User: The target is the aldehyde-activating protein from Burkholderiaceae: MELWIQPCTPCADLYGQPSTVEPHDTLTLIGADAVKDAQVEQHYTCTRCSAAFARILQGEPRKQVWLLLNAGQH

The starting antibody Fv, numbered sequentially along each chain, is: VH: QVQLVQSGAEVKKPGASVKVSCKASGYIFTKARMHWVRQAPGQGLEWMGYIRPENGRTKYNEKFKGKATMTSDTSASTAYMELSSLRSDDTAVYYCARNEKDDMSLNYWGQGTTVTVSS VL: DIVMTQSPSTLSASVGDRVTITCKASQSVSKDLAWYQQKPGKAPKLLISDKDKLQSGVPSRFSGSGSGTEFTLTISSLQPDDFATYFCQQLDVFPLTFGQGTKLEIK

The two are predicted to dock like this:
């Protein structure tokens, strides 16, 4: 039997959103990459479902989005 | 205090469209999703979807894709839902509702808008 | 879609009674479950979130419990204000489905 792994509904909603959308309260910032004091991307983990995100803060505006790196489990 | 005030009742003929409004106050409109829920006469509640006013992005219940279009006007702190190609089984009360902080539970509700579709 | 099935559909009870309303999910739901109260002609009111978290201003006679596929709303001593229709809603997987409702009537 194959288990279906899905993020919680707040994380499922966040995936693909513009990076201007703020993280919800269960997302914990675990790291960030920066160039010349400007953050390039941030990394988050959800305490509810363990989903992992990259929040892309630089580059082409349409690519500045929340990326789901790991779907988590709920 | 959070308030959601909806537009008044509508009577429409089949094939028409209707646009229901939901004016929000008491919070920063762009900080919370706005959901729409329908309740047909004598029936339970159905979740239709939501809009994020901050960027206009929507999440629809697949059942209502093509029927409902959700929009918002940030300058008026108002969410809208348009129903197209109305049929008699679209007759219902339509609610706007705002979810609580981190979960999707619907903490604040508008008073409802009755849409009646009759020939 | 997760189907939420409430039982009973209608419940007749007297003031002072202890009542229990059950909501069953067609597949496992973690703790993302809400309960609502609705009176005729009014919008629903959120009573409980996260299966057992009582909302501010809701009387302590209301409580929620459950896990997996079965959840309950309990009213420990019915008051006249409690005669209404009650809905559960799962918030675990889109679409965010409601149960069909339980009408609690005066006996």

All structures and binding outcomes here are computed predictions, not experimental measurements.

Heavy-chain Met104, in CDR-H3, rests against target Thr9. Would M104F leave the antibody binding any differently?

Advisor: Yes, it is predicted to bind more strongly, and this variant becomes the reference. Phe104 keeps the contact with target Thr9 and also reaches Pro10 and Asp13. A broad, rigid ring probably covers this helical patch better than a flexible methionine.

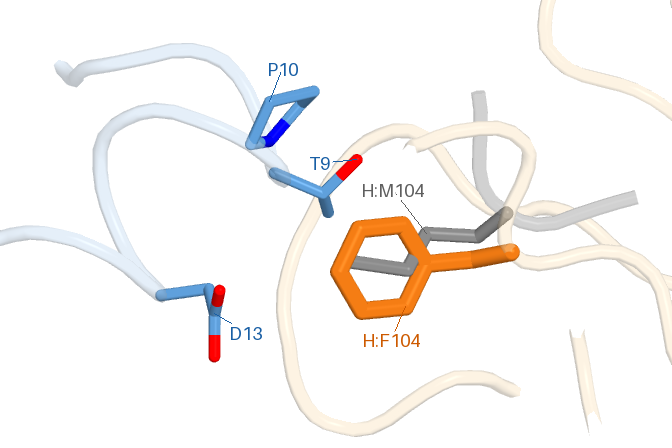
Heavy-chain M104F is shown with the old side chain in gray, the new one in orange, and target Thr9, Pro10 and Asp13 in blue. Each close-up shows one of several predicted models, with close polar atoms joined by dashes; the text counts only contacts that most of the models share.

User: Heavy-chain Glu54, in CDR-H2, only grazes target Val21. Should I expect E54V to boost binding?

Advisor: No, expect a decline, so Glu54 stays. The variant cannot be placed reliably on the target, and the slight original contact does not explain the loss.

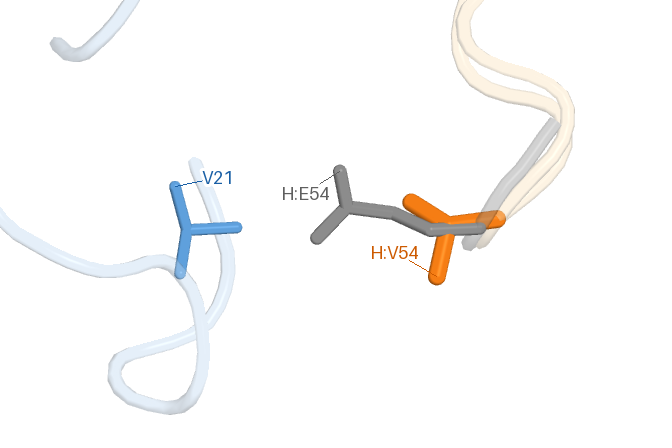
Heavy-chain E54V is shown with target Val21.

User: Heavy-chain Arg52, in CDR-H2, forms a salt bridge with target Asp13 and lies against Gln17. Does R52G disrupt the association?

Advisor: Yes, the modelled association is weaker, and the reference stands. Gly52 makes no lasting contact, while nearby heavy-chain Arg57 shifts its hydrogen bonding from the backbone of target Gly16 to that of Asp13 and Tyr15. This apparently cannot make up for the missing side chain.

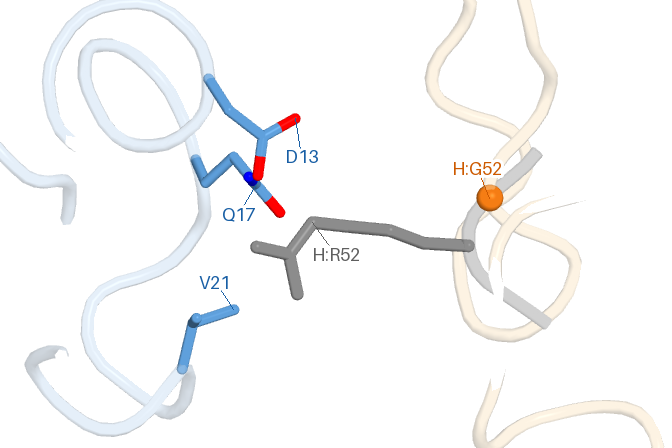
Heavy-chain R52G is shown with target Asp13, Gln17 and Val21.

User: Characterise the binding outcome of heavy-chain R52Q, which replaces that same arginine.

Advisor: Binding is predicted to be impaired, so Arg52 remains. No dependable bound structure emerges. Glutamine is polar, but it may lack the reach or shape to engage target Asp13 and Gln17 together.

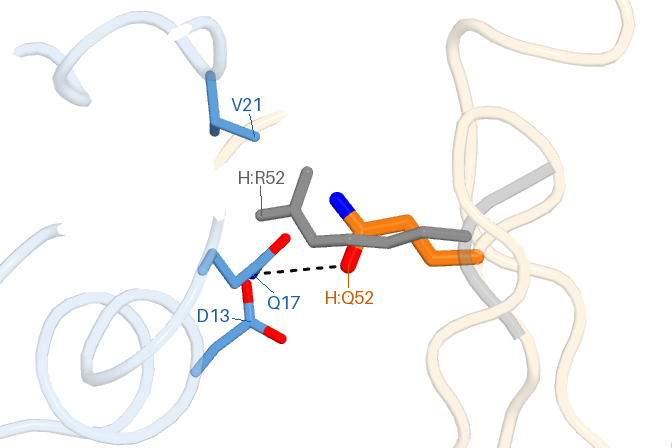
Heavy-chain R52Q is shown with target Asp13, Gln17 and Val21.

User: Light-chain Leu96, in CDR-L3, just brushes target Thr9. Would L96S bind any differently from the reference?

Advisor: Yes, far more weakly in the prediction, so Leu96 is kept. The variant's placement is uncertain, and so small a contact hardly accounts for the drop. This position commonly lies where the heavy and light chains meet, so leucine may support the binding loops.

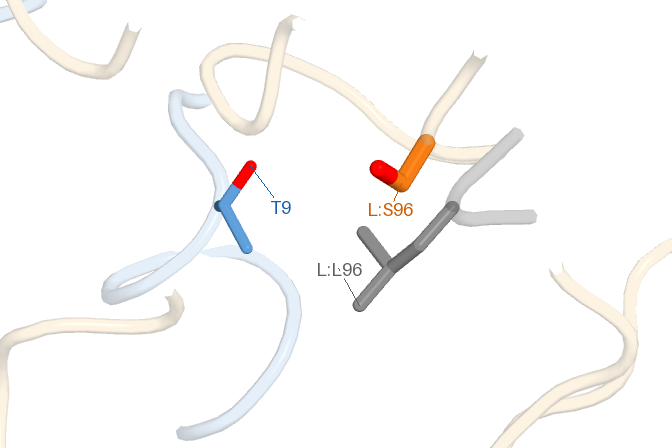
Light-chain L96S is shown with target Thr9.

User: Back at heavy-chain Arg52, which contacts target Asp13 and Gln17, should I expect R52P to boost binding?

Advisor: No, a decline is expected, and the reference is unchanged. Pro52 holds neither partner, and heavy-chain Asp102 loses its contact with target Pro10. Proline cannot donate a hydrogen bond to the target's aspartate, and its rigidity may also distort the loop.

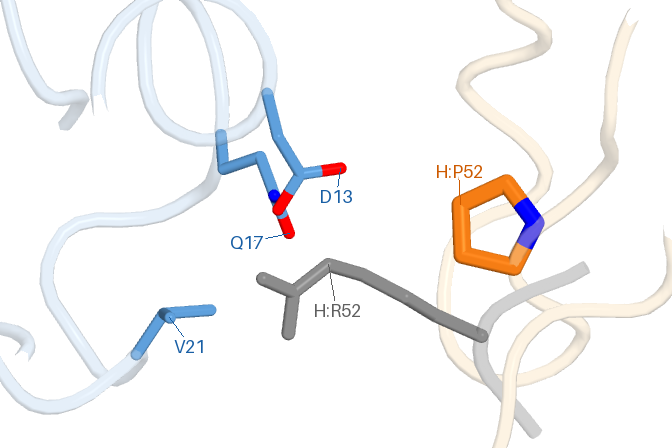
Heavy-chain R52P is shown with target Asp13, Gln17 and Val21.

User: Heavy-chain Arg33, in CDR-H1, also has a salt bridge to target Asp13. Does R33N disrupt the association?

Advisor: No, predicted association is essentially unaffected, and the reference keeps Arg33. Asn33 scarcely reaches target Asp13, but heavy-chain Arg52 gains a hydrogen bond to target Gln17, and heavy-chain Arg57 moves to bond with the backbone of target Ala12 and Asp13. These adjustments may offset the lost bridge.

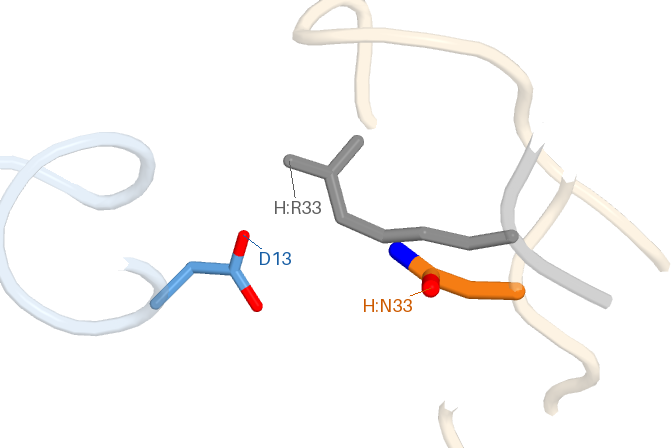
Heavy-chain R33N is shown with target Asp13.

User: Light-chain Phe94, in CDR-L3, sits against target Thr9, Ala12 and Asp13. Characterise the outcome of F94Y.

Advisor: Computed binding is impaired, so Phe94 stays. Tyr94 retains only the contact with target Thr9, and a new salt bridge between heavy-chain Lys101 and target Asp25 does not compensate. The added hydroxyl may prevent the ring from settling against the helix.

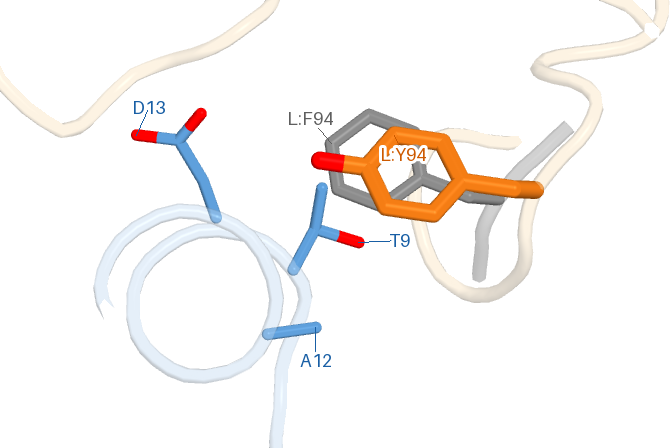
Light-chain F94Y is shown with target Thr9, Ala12 and Asp13.

User: Light-chain Asp92, also in CDR-L3, makes a salt bridge with target Arg48 and hydrogen bonds to His74. Would D92W change binding?

Advisor: Yes, predicted binding is stronger, and D92W joins heavy-chain M104F in the reference. Trp92 lies against target Cys8, Arg48, Cys49 and His74, still hydrogen bonds to His74, and adds a backbone-to-backbone hydrogen bond with Thr9. Covering these loop residues with a large indole seems to be worth more than the salt bridge.

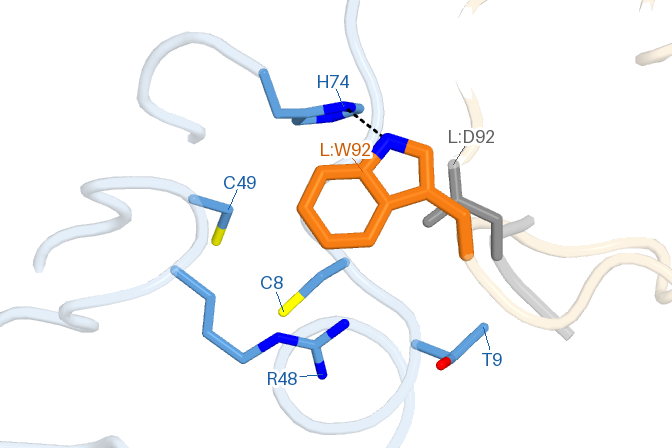
Light-chain D92W is shown with target Cys8, Thr9, Arg48, Cys49 and His74.

User: Heavy-chain Asp102, in CDR-H3, touches target His24 and hydrogen bonds to the backbone of Asp25, close to that residue's negative charge. Should I expect a boost from D102T?

Advisor: No, expect a steep decline, so Asp102 is retained. The variant has no trustworthy bound arrangement. Threonine removes the like-charge pairing, but its branched side chain may fit this target loop much less well than aspartate.

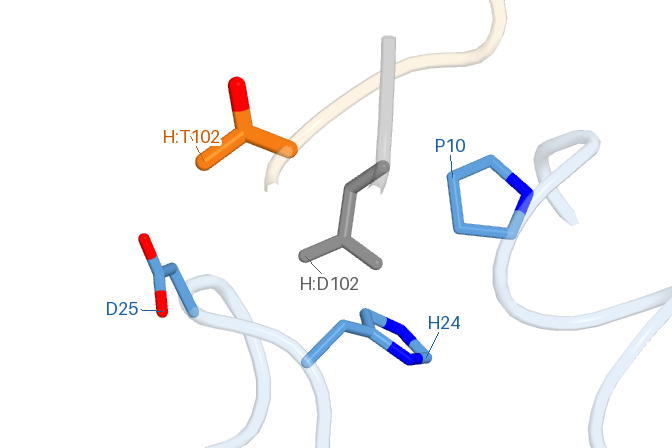
Heavy-chain D102T is shown with target Pro10, His24 and Asp25.

User: Heavy-chain Phe104 covers target Thr9, Pro10 and Asp13. Does F104L disrupt the association?

Advisor: Yes, severe disruption is predicted, and Phe104 stays. The new contacts cannot be assigned with confidence. Since leucine and methionine both fall short of phenylalanine, the site probably favors a flat aromatic surface over hydrophobicity alone.

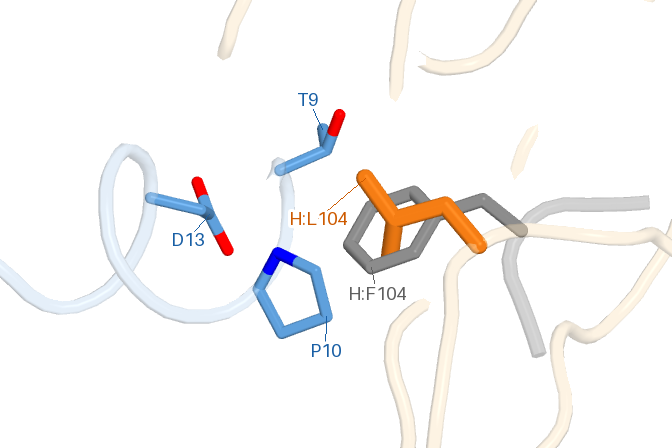
Heavy-chain F104L is shown with target Thr9, Pro10 and Asp13.

User: Heavy-chain Arg52 still pairs with target Asp13 and leans on Gln17. How would you characterise R52H?

Advisor: Modelled binding is about unchanged, so the reference keeps Arg52. His52 hydrogen bonds to both target residues and stays against Gln17, although heavy-chain Asn55 loses its own bond to that glutamine. Set beside glycine, glutamine and proline, this suggests that engaging both partners matters more than a full positive charge.

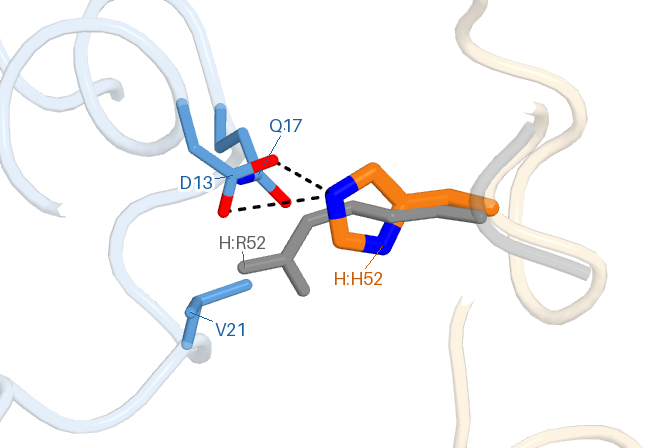
Heavy-chain R52H is shown with target Asp13, Gln17 and Val21.

User: Heavy-chain Arg57, in CDR-H2, hydrogen bonds to the backbone of target Gly16 and touches Gln17 and Pro18. Would R57F bind any differently?

Advisor: Yes, it is computed to bind more strongly, and R57F enters the reference. Phe57 contacts only target Gln17, while heavy-chain Asp102 regains its contact with target Pro10. The contacts do not clearly explain the gain, though a ring may cost less to immobilise and shield from water than a flexible, charged arginine.

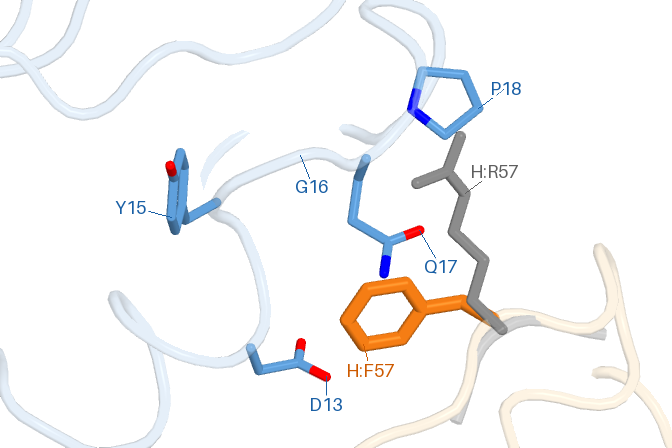
Heavy-chain R57F is shown with target Gly16, Gln17, Pro18 and their neighbours.

User: Light-chain Trp92 spans target Cys8, Arg48, Cys49 and His74, with a backbone bond to Thr9. Should I expect W92S to boost binding?

Advisor: No, expect a large decline, so Trp92 remains. Ser92 is left with hydrogen bonds to target His74, and light-chain Ser30 loses its bond to target Arg48. Serine is presumably too small to cover the patch, and it lacks the charge that aspartate offers here.

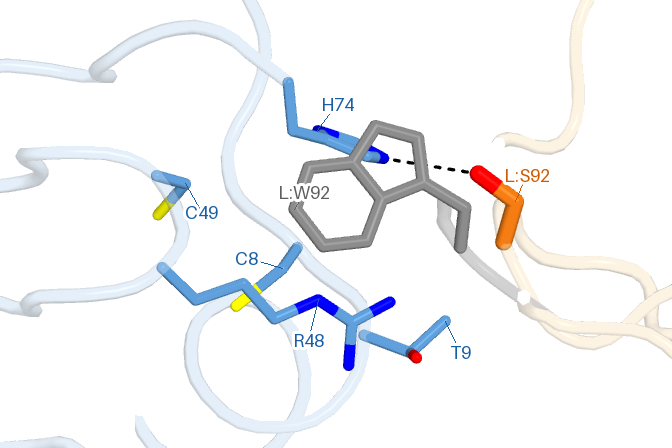
Light-chain W92S is shown with target Cys8, Thr9, Arg48, Cys49 and His74.

User: Light-chain Leu91, in CDR-L3, hydrogen bonds through its backbone to target Thr9. Does L91T disrupt the association?

Advisor: No, association is predicted to be promoted, and L91T is carried into the reference. Thr91 makes the same backbone bond, so direct contacts do not explain the improvement. The smaller side chain might help the loop settle against the rest of the antibody.

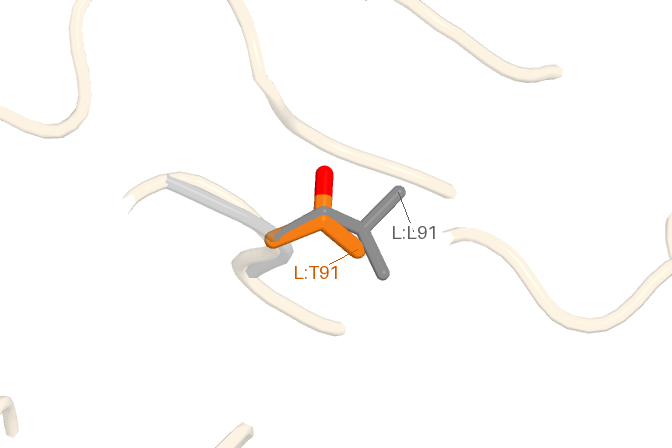
Light-chain L91T is shown with no target residue near enough to be drawn.

User: Light-chain Phe94 lies on target Thr9, Ala12 and Asp13, and its backbone now bonds to target Gln6. Characterise the outcome of F94R.

Advisor: Predicted binding is greatly impaired, so Phe94 is kept. Arg94 preserves the contacts with target Gln6, Thr9 and Ala12 and adds a hydrogen bond to the Ala12 backbone, but no longer touches Asp13. As with tyrosine, a more polar side chain seems to suit this helical surface less well than a plain phenyl ring.

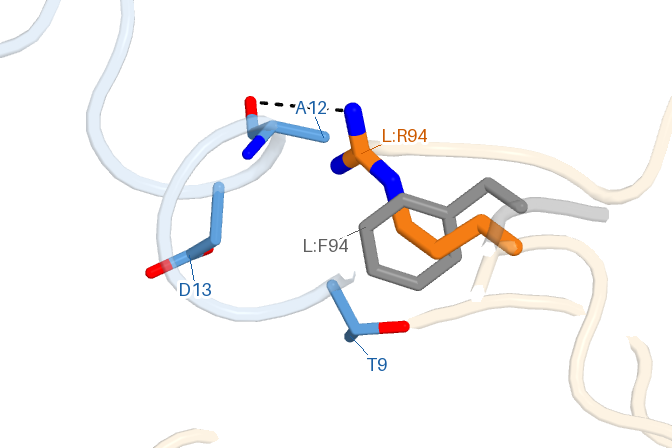
Light-chain F94R is shown with target Thr9, Ala12 and Asp13.

User: In the current reference, light-chain Trp92 rests on target Cys8, Arg48 and Cys49 and keeps its backbone bond to Thr9. Would W92F bind any differently?

Advisor: Yes, more weakly according to the prediction, so Trp92 stays. Phe92 retains the backbone bond and the contacts with target Cys8 and Arg48, but misses Cys49. The smaller ring probably does only part of the indole's job, consistent with a milder loss than serine causes.

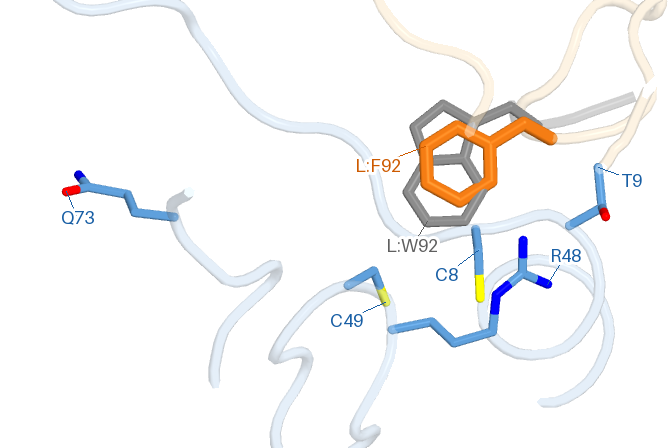
Light-chain W92F is shown with target Cys8, Thr9, Arg48, Cys49 and Gln73.

User: Light-chain Leu96 still only skims target Thr9. Should I expect L96K to boost binding?

Advisor: No, a sharp decline is expected, and the reference stands. Lys96 has no stable target contact, while heavy-chain Tyr50 and Asp102 lose their packing against target Asp13 and Pro10, respectively. Together with the serine result, this suggests that a hydrophobic residue here helps position the loops of both chains.

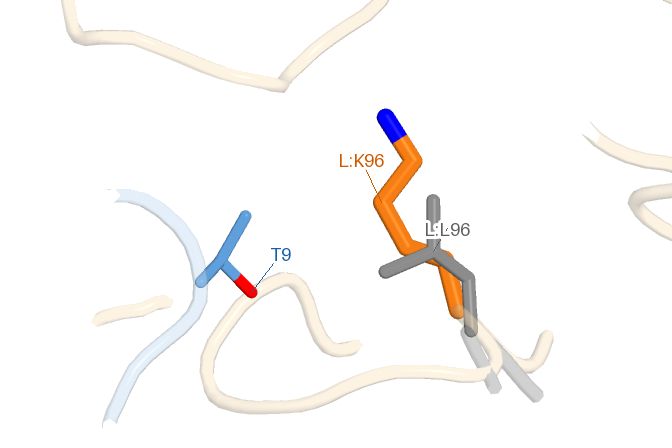
Light-chain L96K is shown with target Thr9.

User: Which variant ranks highest overall?

Advisor: The one combining heavy-chain R57F/M104F with light-chain L91T/D92W. It is predicted to bind far better than the starting antibody, and its interface is modelled with confidence.

Its sequence is: VH: QVQLVQSGAEVKKPGASVKVSCKASGYIFTKARMHWVRQAPGQGLEWMGYIRPENGFTKYNEKFKGKATMTSDTSASTAYMELSSLRSDDTAVYYCARNEKDDFSLNYWGQGTTVTVSS VL: DIVMTQSPSTLSASVGDRVTITCKASQSVSKDLAWYQQKPGKAPKLLISDKDKLQSGVPSRFSGSGSGTEFTLTISSLQPDDFATYFCQQTWVFPLTFGQGTKLEIK

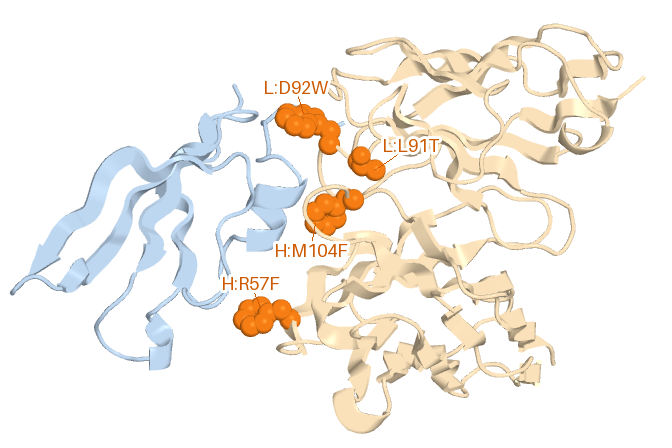
The whole final complex is shown with the target in pale blue, the antibody in pale orange and the side chains that differ from the start as orange spheres.

User: What does this target want from a binder?

Advisor: The predictions favor aromatic side chains matched to each patch. Phenylalanines at heavy-chain 104 and light-chain 94 cover the target helix from Thr9 to Asp13. Tryptophan at light-chain 92 spans target Cys8, Arg48 and Cys49, and phenylalanine at heavy-chain 57 meets target Gln17.

Around these rings, they favor arginine or histidine at heavy-chain 52 to engage target Asp13 and Gln17, and aspartate at heavy-chain 102 beside target His24 and Asp25. Heavy-chain 33 accepts asparagine as well as arginine. Light-chain Thr91 and Leu96 and heavy-chain Glu54 are also preferred, for reasons their contacts leave unclear.

The predictions argue against shrinking the rings at heavy-chain 104 or light-chain 92, and against adding polarity or charge at light-chain 94 or 96. They also caution against treating a residue as dispensable just because it hardly meets the target or sits near a like charge.